# Designing a minibinder for a replication protein A 14 kDa subunit-like protein

The target is a replication protein A 14 kDa subunit-like protein from Deuterostomia.

Target sequence: MAEGQANPRVNASMLPRYEGCLVNLLGKVKSVDQNGTSFVLTSTDNIDIEILLPESLEDSVEGITEVIGSVCPNPRQINCHQYVNHGDIDMDLSLYDEAVKLSHEHEKFFPIMKTNSDNQ

Starting binder sequence: MEEKIIILLSIINDLFSILSENNNKEYYKEYHKFKIKAFLEFSKILKKYIKNKEEYKEVIKLLKKKIEKLAKFLENKINYEIIKKVKKKLQ

All structures and binding changes here are computer predictions, not measurements.

## The two contacting helices

Which label fits the binder changes Leu46Ile and Asn76Lys: beneficial, detrimental or neutral?

Result: Beneficial, by prediction, so this variant becomes the incumbent, the best design so far. In the binder's second helix, Ile46 rests against the target's Phe109 and Phe110, just as leucine did. Its branched shape may suit those aromatic rings better, but the contacts do not show why. Position 76, in the third helix, has no lasting target contact before or after.

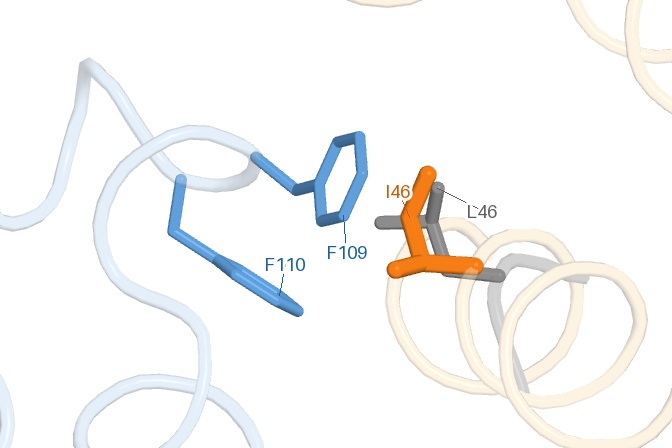
Leu46Ile beside target Phe109 and Phe110, with the old side chain gray, the new one orange and the target's residues blue. Here and below, any dashes link polar atoms that lie close in one sampled model; a bond that most other predictions lack is treated as absent in the text.

What verdict would you give Ser10Asp, Ser17Glu and His32Arg?

Result: Favourable; predicted binding goes up, and all three changes carry forward. In the second helix, Arg32 keeps histidine's contact with target Val84 and adds a salt bridge to target Glu66, despite coming near the like charge of target Arg9. That bridge is a plausible source of the gain, though it is not tested alone. The first-helix residues Asp10 and Glu17 only graze the target.

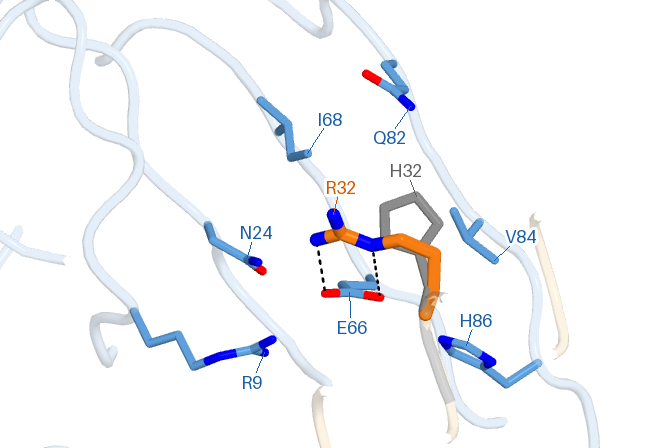
His32Arg with target Arg9, Glu66 and Val84.

What would Ile5Val and Asp10Pro do to target engagement?

Result: Probably much weaker engagement. The variant has no reliable predicted placement on the target. Valine shortens a side chain that leaned on target Phe109. Asp10 only brushed target Pro111, but proline lacks the backbone NH needed for helical hydrogen bonding and may disrupt the first helix.

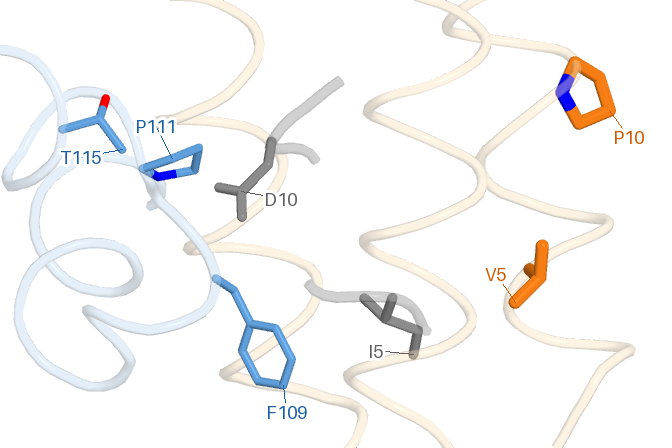
Ile5Val and Asp10Pro laid onto the earlier pose, near target Phe109 and Pro111.

## Charged contacts and their neighbours

Are Glu2Arg and Arg32Gln beneficial, detrimental or neutral?

Result: Detrimental, in the prediction. Glu2, at the start of the first helix, paired with target Lys108 and touched target Phe109; arginine reverses the charge and holds neither contact. Gln32 still meets target Val84 but gives up the bridge to target Glu66. Either lost charge pair could contribute.

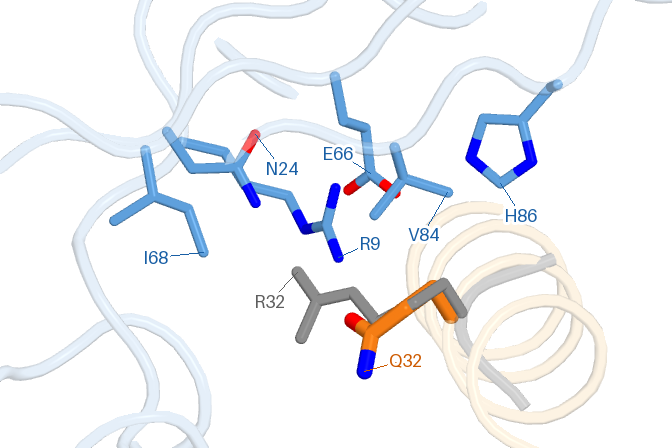
Arg32Gln near target Arg9, Glu66 and Val84.

How would you judge Lys29Arg, Lys33Glu and Leu74Ile?

Result: Neutral; predicted binding is about flat, and the incumbent stays. Arg29 keeps target Val84 and adds target His86, but loses lysine's hydrogen bond to the backbone of target Asn85. Glu33 settles against target Ile89, which lysine only skimmed. These second-helix gains and losses may cancel, while position 74 remains out of steady contact.

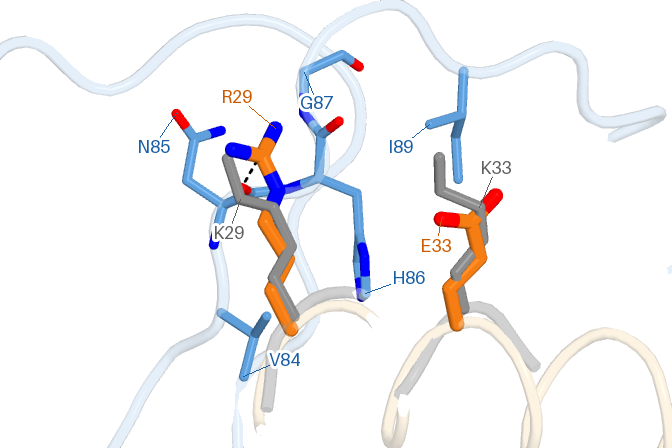
Lys29Arg and Lys33Glu beside target Val84, Asn85, His86 and Ile89.

What follows for engagement from Lys29Arg with Leu40Phe?

Result: Probably weaker engagement. Arg29 again lacks the bond to target Asn85. Midway along the second helix, Phe40 keeps leucine's contacts with target Leu95 and Tyr96 and reaches target Met91. Binder Lys47 gains target Leu102, but binder Ile36 loses Tyr96 and binder Lys44 loses Leu95. The larger ring may unsettle its neighbours' fit.

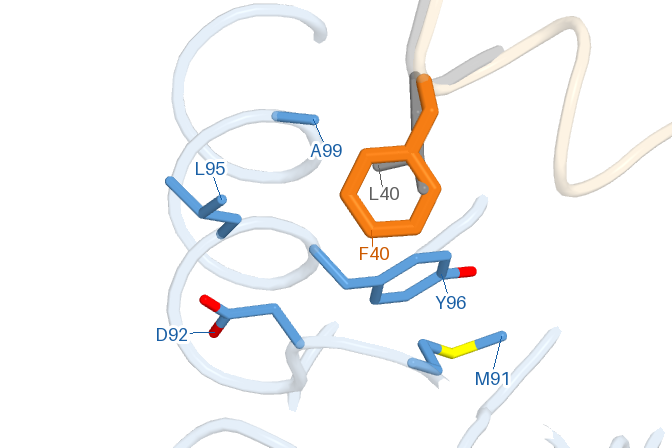
Leu40Phe among target Met91, Leu95 and Tyr96.

Which label suits Asp10Asn and Lys47Leu?

Result: Strongly detrimental, by prediction, with no dependable bound arrangement. Leucine cannot replace the salt bridge from binder Lys47 to target Glu98. Asn10 removes a charge at a position that hardly met the target. The lost bridge is the more obvious suspect, but the two effects cannot be separated.

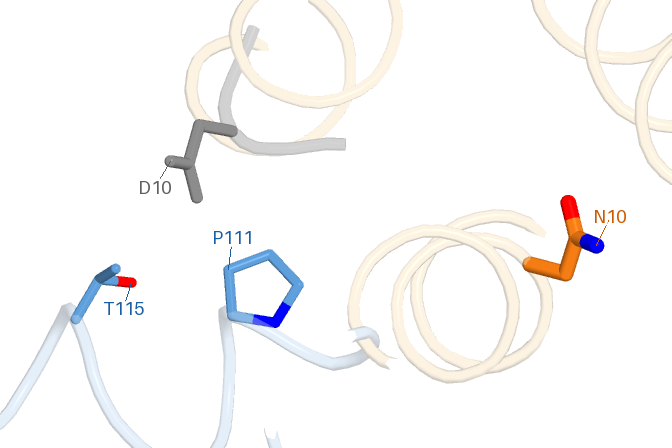
Asp10Asn laid onto the earlier pose, near target Pro111 and Thr115.

## The helical backbone and the hydrophobic face

What is your verdict on Ile5Ala, Asp10Gly, Arg32Pro and Ile50Asn?

Result: Very unfavourable; predicted binding falls sharply, and the binder's position becomes uncertain. Ala5 and Asn50 strip hydrophobic bulk from residues that met target Phe109, and Ile50 also touched target Leu102 and His106. Pro32 cannot bridge to target Glu66. Glycine and proline may also destabilise both contacting helices.

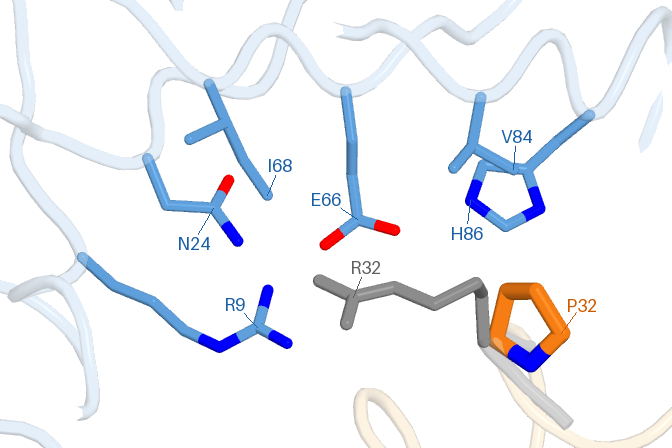
Arg32Pro near target Arg9, Glu66 and Val84.

How would engagement respond to Glu2Met, Phe39Asp and Lys47Glu?

Result: Probably far weaker engagement, with no convincing complex predicted. Binder Phe39 sat among target Arg9, Tyr96, Ala99, Val100, Ser103 and Phe110. Aspartate would put a small, charged group into this largely nonpolar pocket, which is usually costly. Met2 also gives up the charge pairing with target Lys108, and Glu47 could repel target Glu98.

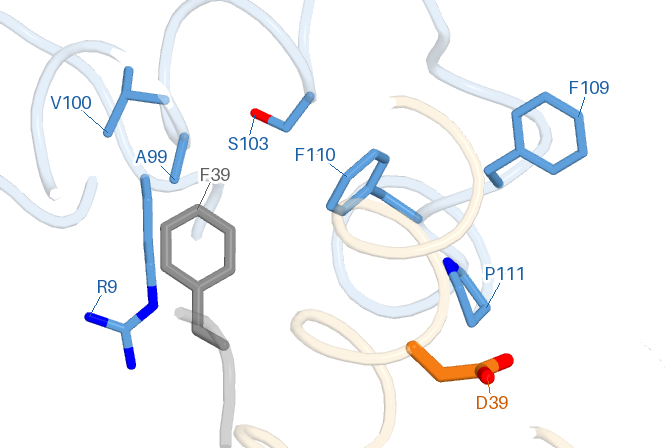
Phe39Asp laid onto the earlier pose, among target Arg9, Ala99, Val100, Ser103 and Phe110.

Would you call Ile5Leu, Asn13Ser and Arg32Lys beneficial, detrimental or neutral?

Result: Neutral, as modelled, so none is kept. Leu5 preserves the hydrophobic contact with target Phe109. Further along the first helix, Ser13 trades a hydrogen bond to target Thr115 for contact with target Pro111. Lys32 retains target Val84 without bridging to target Glu66, suggesting that this bridge is dispensable here or that other changes compensate.

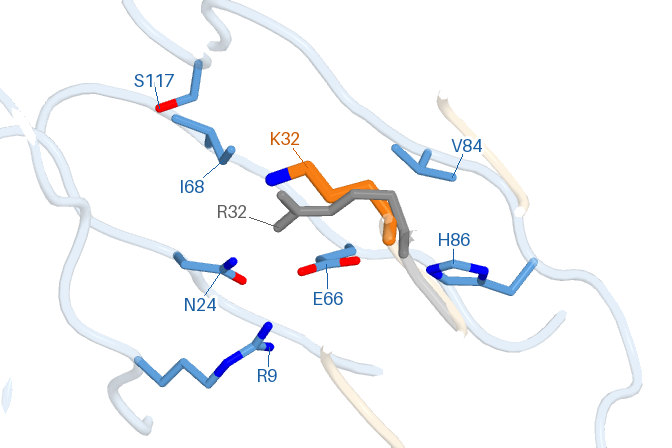
Arg32Lys near target Arg9, Glu66 and Val84.

## Along the second helix

What verdict do Glu2Phe, Tyr28Asn, Ser43Val and Ile46Tyr earn?

Result: Very unfavourable; predicted binding drops steeply, and no trustworthy placement emerges. Ser43 lay against target Ala99 and Phe110, and Ile46 against target Phe109 and Phe110, so larger replacements may crowd the interface. Asn28 removes the tyrosine that hydrogen-bonded to target Gln82 and touched target Val84. Phe2 cannot form a salt bridge with target Lys108.

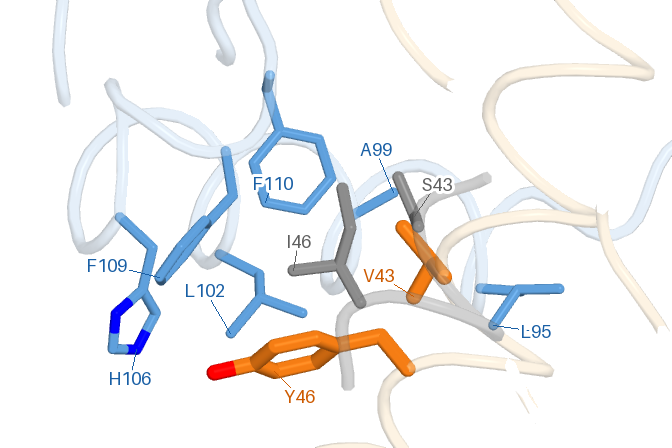
Ser43Val and Ile46Tyr near target Ala99, Phe109 and Phe110.

What would you expect of engagement after Leu9Pro, Ser43Gln and Lys44Arg?

Result: Probably much weaker engagement, again without a reliable bound structure. Pro9 puts a helix breaker where leucine met target Phe109 and Pro111. Gln43 may be too large for serine's place beside target Ala99 and Phe110. Arg44, replacing a lysine that touched target Leu95, is chemically the mildest change.

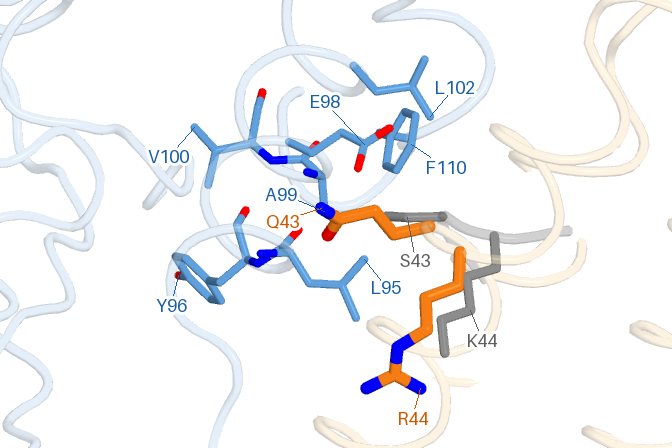
Ser43Gln and Lys44Arg laid onto the earlier pose, near target Leu95, Ala99 and Phe110.

Which label goes with Ser20Glu, Lys29Arg, Leu40Ile and Lys44Gln?

Result: Beneficial, by prediction, and this variant becomes the incumbent. Gln44 exchanges contact with target Leu95 for a hydrogen bond to target Glu98, against which binder Lys47 now also rests. Ile40 holds target Leu95 and Tyr96. This time Arg29 adds target His86 while keeping the backbone bond to target Asn85. Glu20 has no persistent contact.

The added interactions may explain the gain together. Arg29 has now appeared in neutral, worse and better variants, so it cannot take the credit alone.

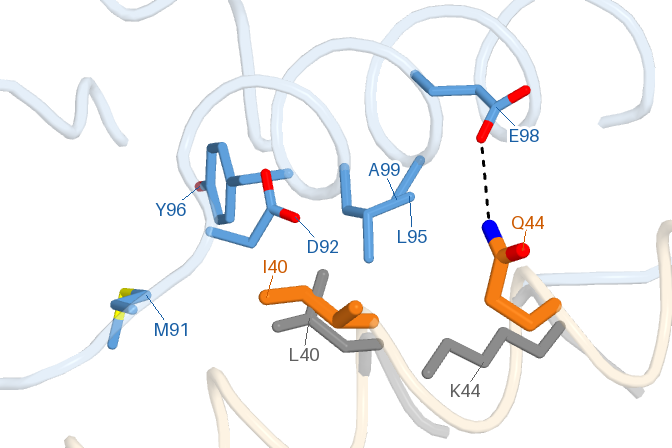
Leu40Ile and Lys44Gln beside target Leu95, Tyr96 and Glu98.

How would you rate Leu9Phe, Lys37Tyr, Ile40Leu and Tyr49Phe?

Result: Very unfavourable; predicted binding goes far down. Phe9 keeps target Pro111 but loses target Phe109, and binder Ile6 loses Phe109 too. Binder Arg29 and Ile36 also part from target His86 and Leu26, respectively. Tyr37 gains a hydrogen bond to the backbone of target Asp90, while Leu40 and Phe49 keep their partners. The scattered losses suggest a shifted fit, perhaps from the bulkier Phe9, though the cause is not isolated.

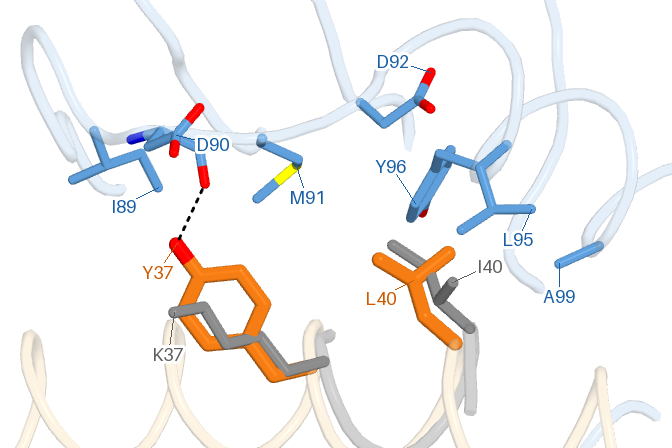
Ile40Leu and Lys37Tyr near target Asp90, Leu95 and Tyr96.

## The edges of the interface

What might Lys33Glu and Ile50Leu mean for engagement?

Result: Probably little change in engagement, and the incumbent stays. Glu33 touches target Ile89 just as lysine does, so charge seems to matter little there. Leu50 retains target Leu102 and His106 but loses target Phe109. New contacts from binder Lys37 to target Met91 and the backbone of target Asp90 may offset that loss.

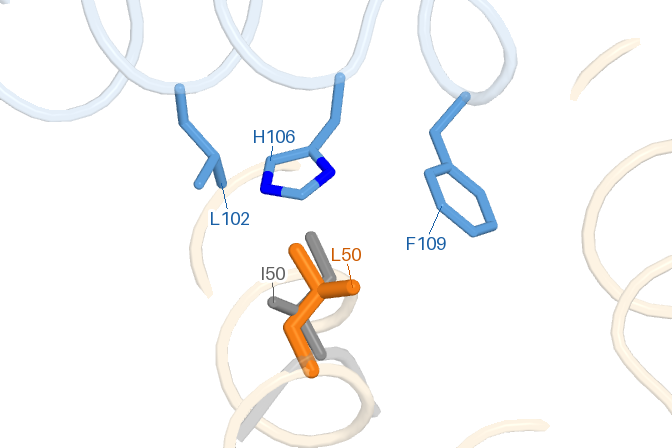
Ile50Leu beside target Leu102, His106 and Phe109.

Are Glu2Tyr and Phe16Gln beneficial, detrimental or neutral?

Result: Detrimental, as modelled. Tyr2 lies against target Lys108 but loses both the salt bridge and the contact with target Phe109. Binder Ile6 also loses Lys108. Polar Gln16 gives up phenylalanine's hydrophobic contact with target Ile112, so the first helix seems to loosen at both ends of its contact strip.

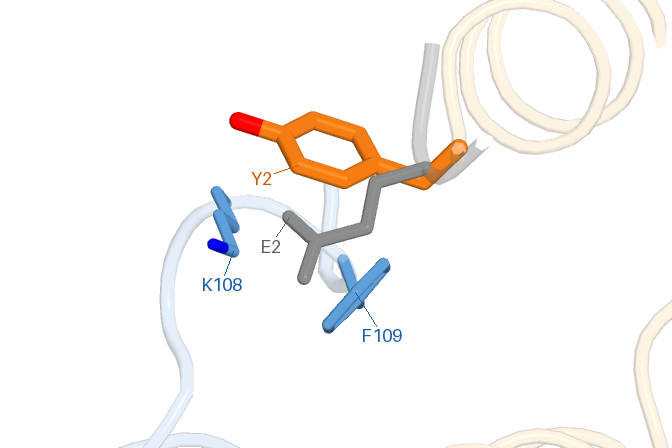
Glu2Tyr beside target Lys108 and Phe109.

What verdict would you give Phe16Arg and Arg32Lys?

Result: Unfavourable; predicted binding goes down. Arg16 scarcely reaches target Ile112, and Lys32 again lacks the bridge to target Glu66. Binder Ile6 loses target Lys108, and binder Arg29 loses target Val84. Since Lys32 appeared earlier in a neutral variant, losing Phe16 is the likelier cause, although the backgrounds differ.

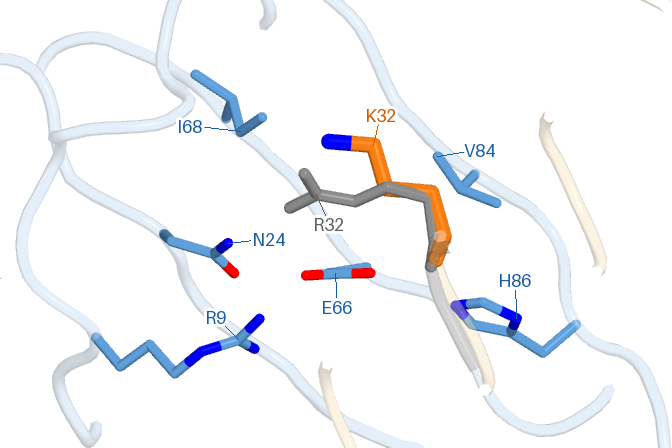
Arg32Lys near target Arg9, Glu66 and Val84.

## The whole interface

The best design overall carries Ser10Asp, Ser17Glu, Ser20Glu, Lys29Arg, His32Arg, Leu40Ile, Lys44Gln, Leu46Ile and Asn76Lys. Its predicted binding is far better than the starting design's, and its interface is modelled with confidence.

Final binder sequence: MEEKIIILLDIINDLFEILEENNNKEYYREYRKFKIKAFIEFSQIIKKYIKNKEEYKEVIKLLKKKIEKLAKFLEKKINYEIIKKVKKKLQ

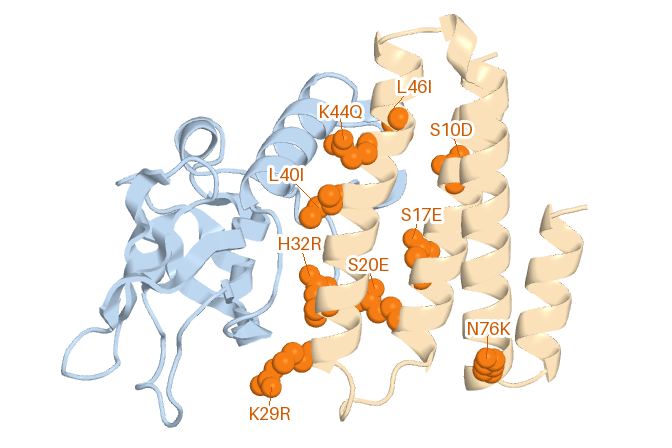
The final complex, with the target pale blue, the binder pale orange and the side chains that differ from the start as orange spheres.

## What this target wants

The predictions favour a hydrophobic face spread over two helices. Binder Phe39 fills the pocket around target Tyr96, Ala99, Val100 and Phe110, with Ile36 and Ile40 covering the surface beside it. Binder Ile5, Ile6, Leu9, Ile46, Tyr49 and Ile50 gather around target Phe109, and Phe16 covers target Ile112. Medium aliphatic side chains appear to suit positions 5, 9, 40, 46 and 50, and a small one suits position 43.

Around that face, the predictions favour complementary polar groups: binder Glu2 for target Lys108, binder Lys47 and Gln44 for target Glu98, and binder Tyr28 and Arg29 for target Gln82 and the Asn85 backbone. Binder Arg32 pairs with target Glu66, though lysine is tolerated in one combination. Position 33 accepts either charge.

Because every variant combines changes, the cautions are inferences. The predictions argue against proline within the contacting helices, extra bulk at binder positions 9, 40, 43 and 46, polar replacements for Phe16, Phe39 or Ile50, and removing or reversing the charges on Glu2 and Lys47.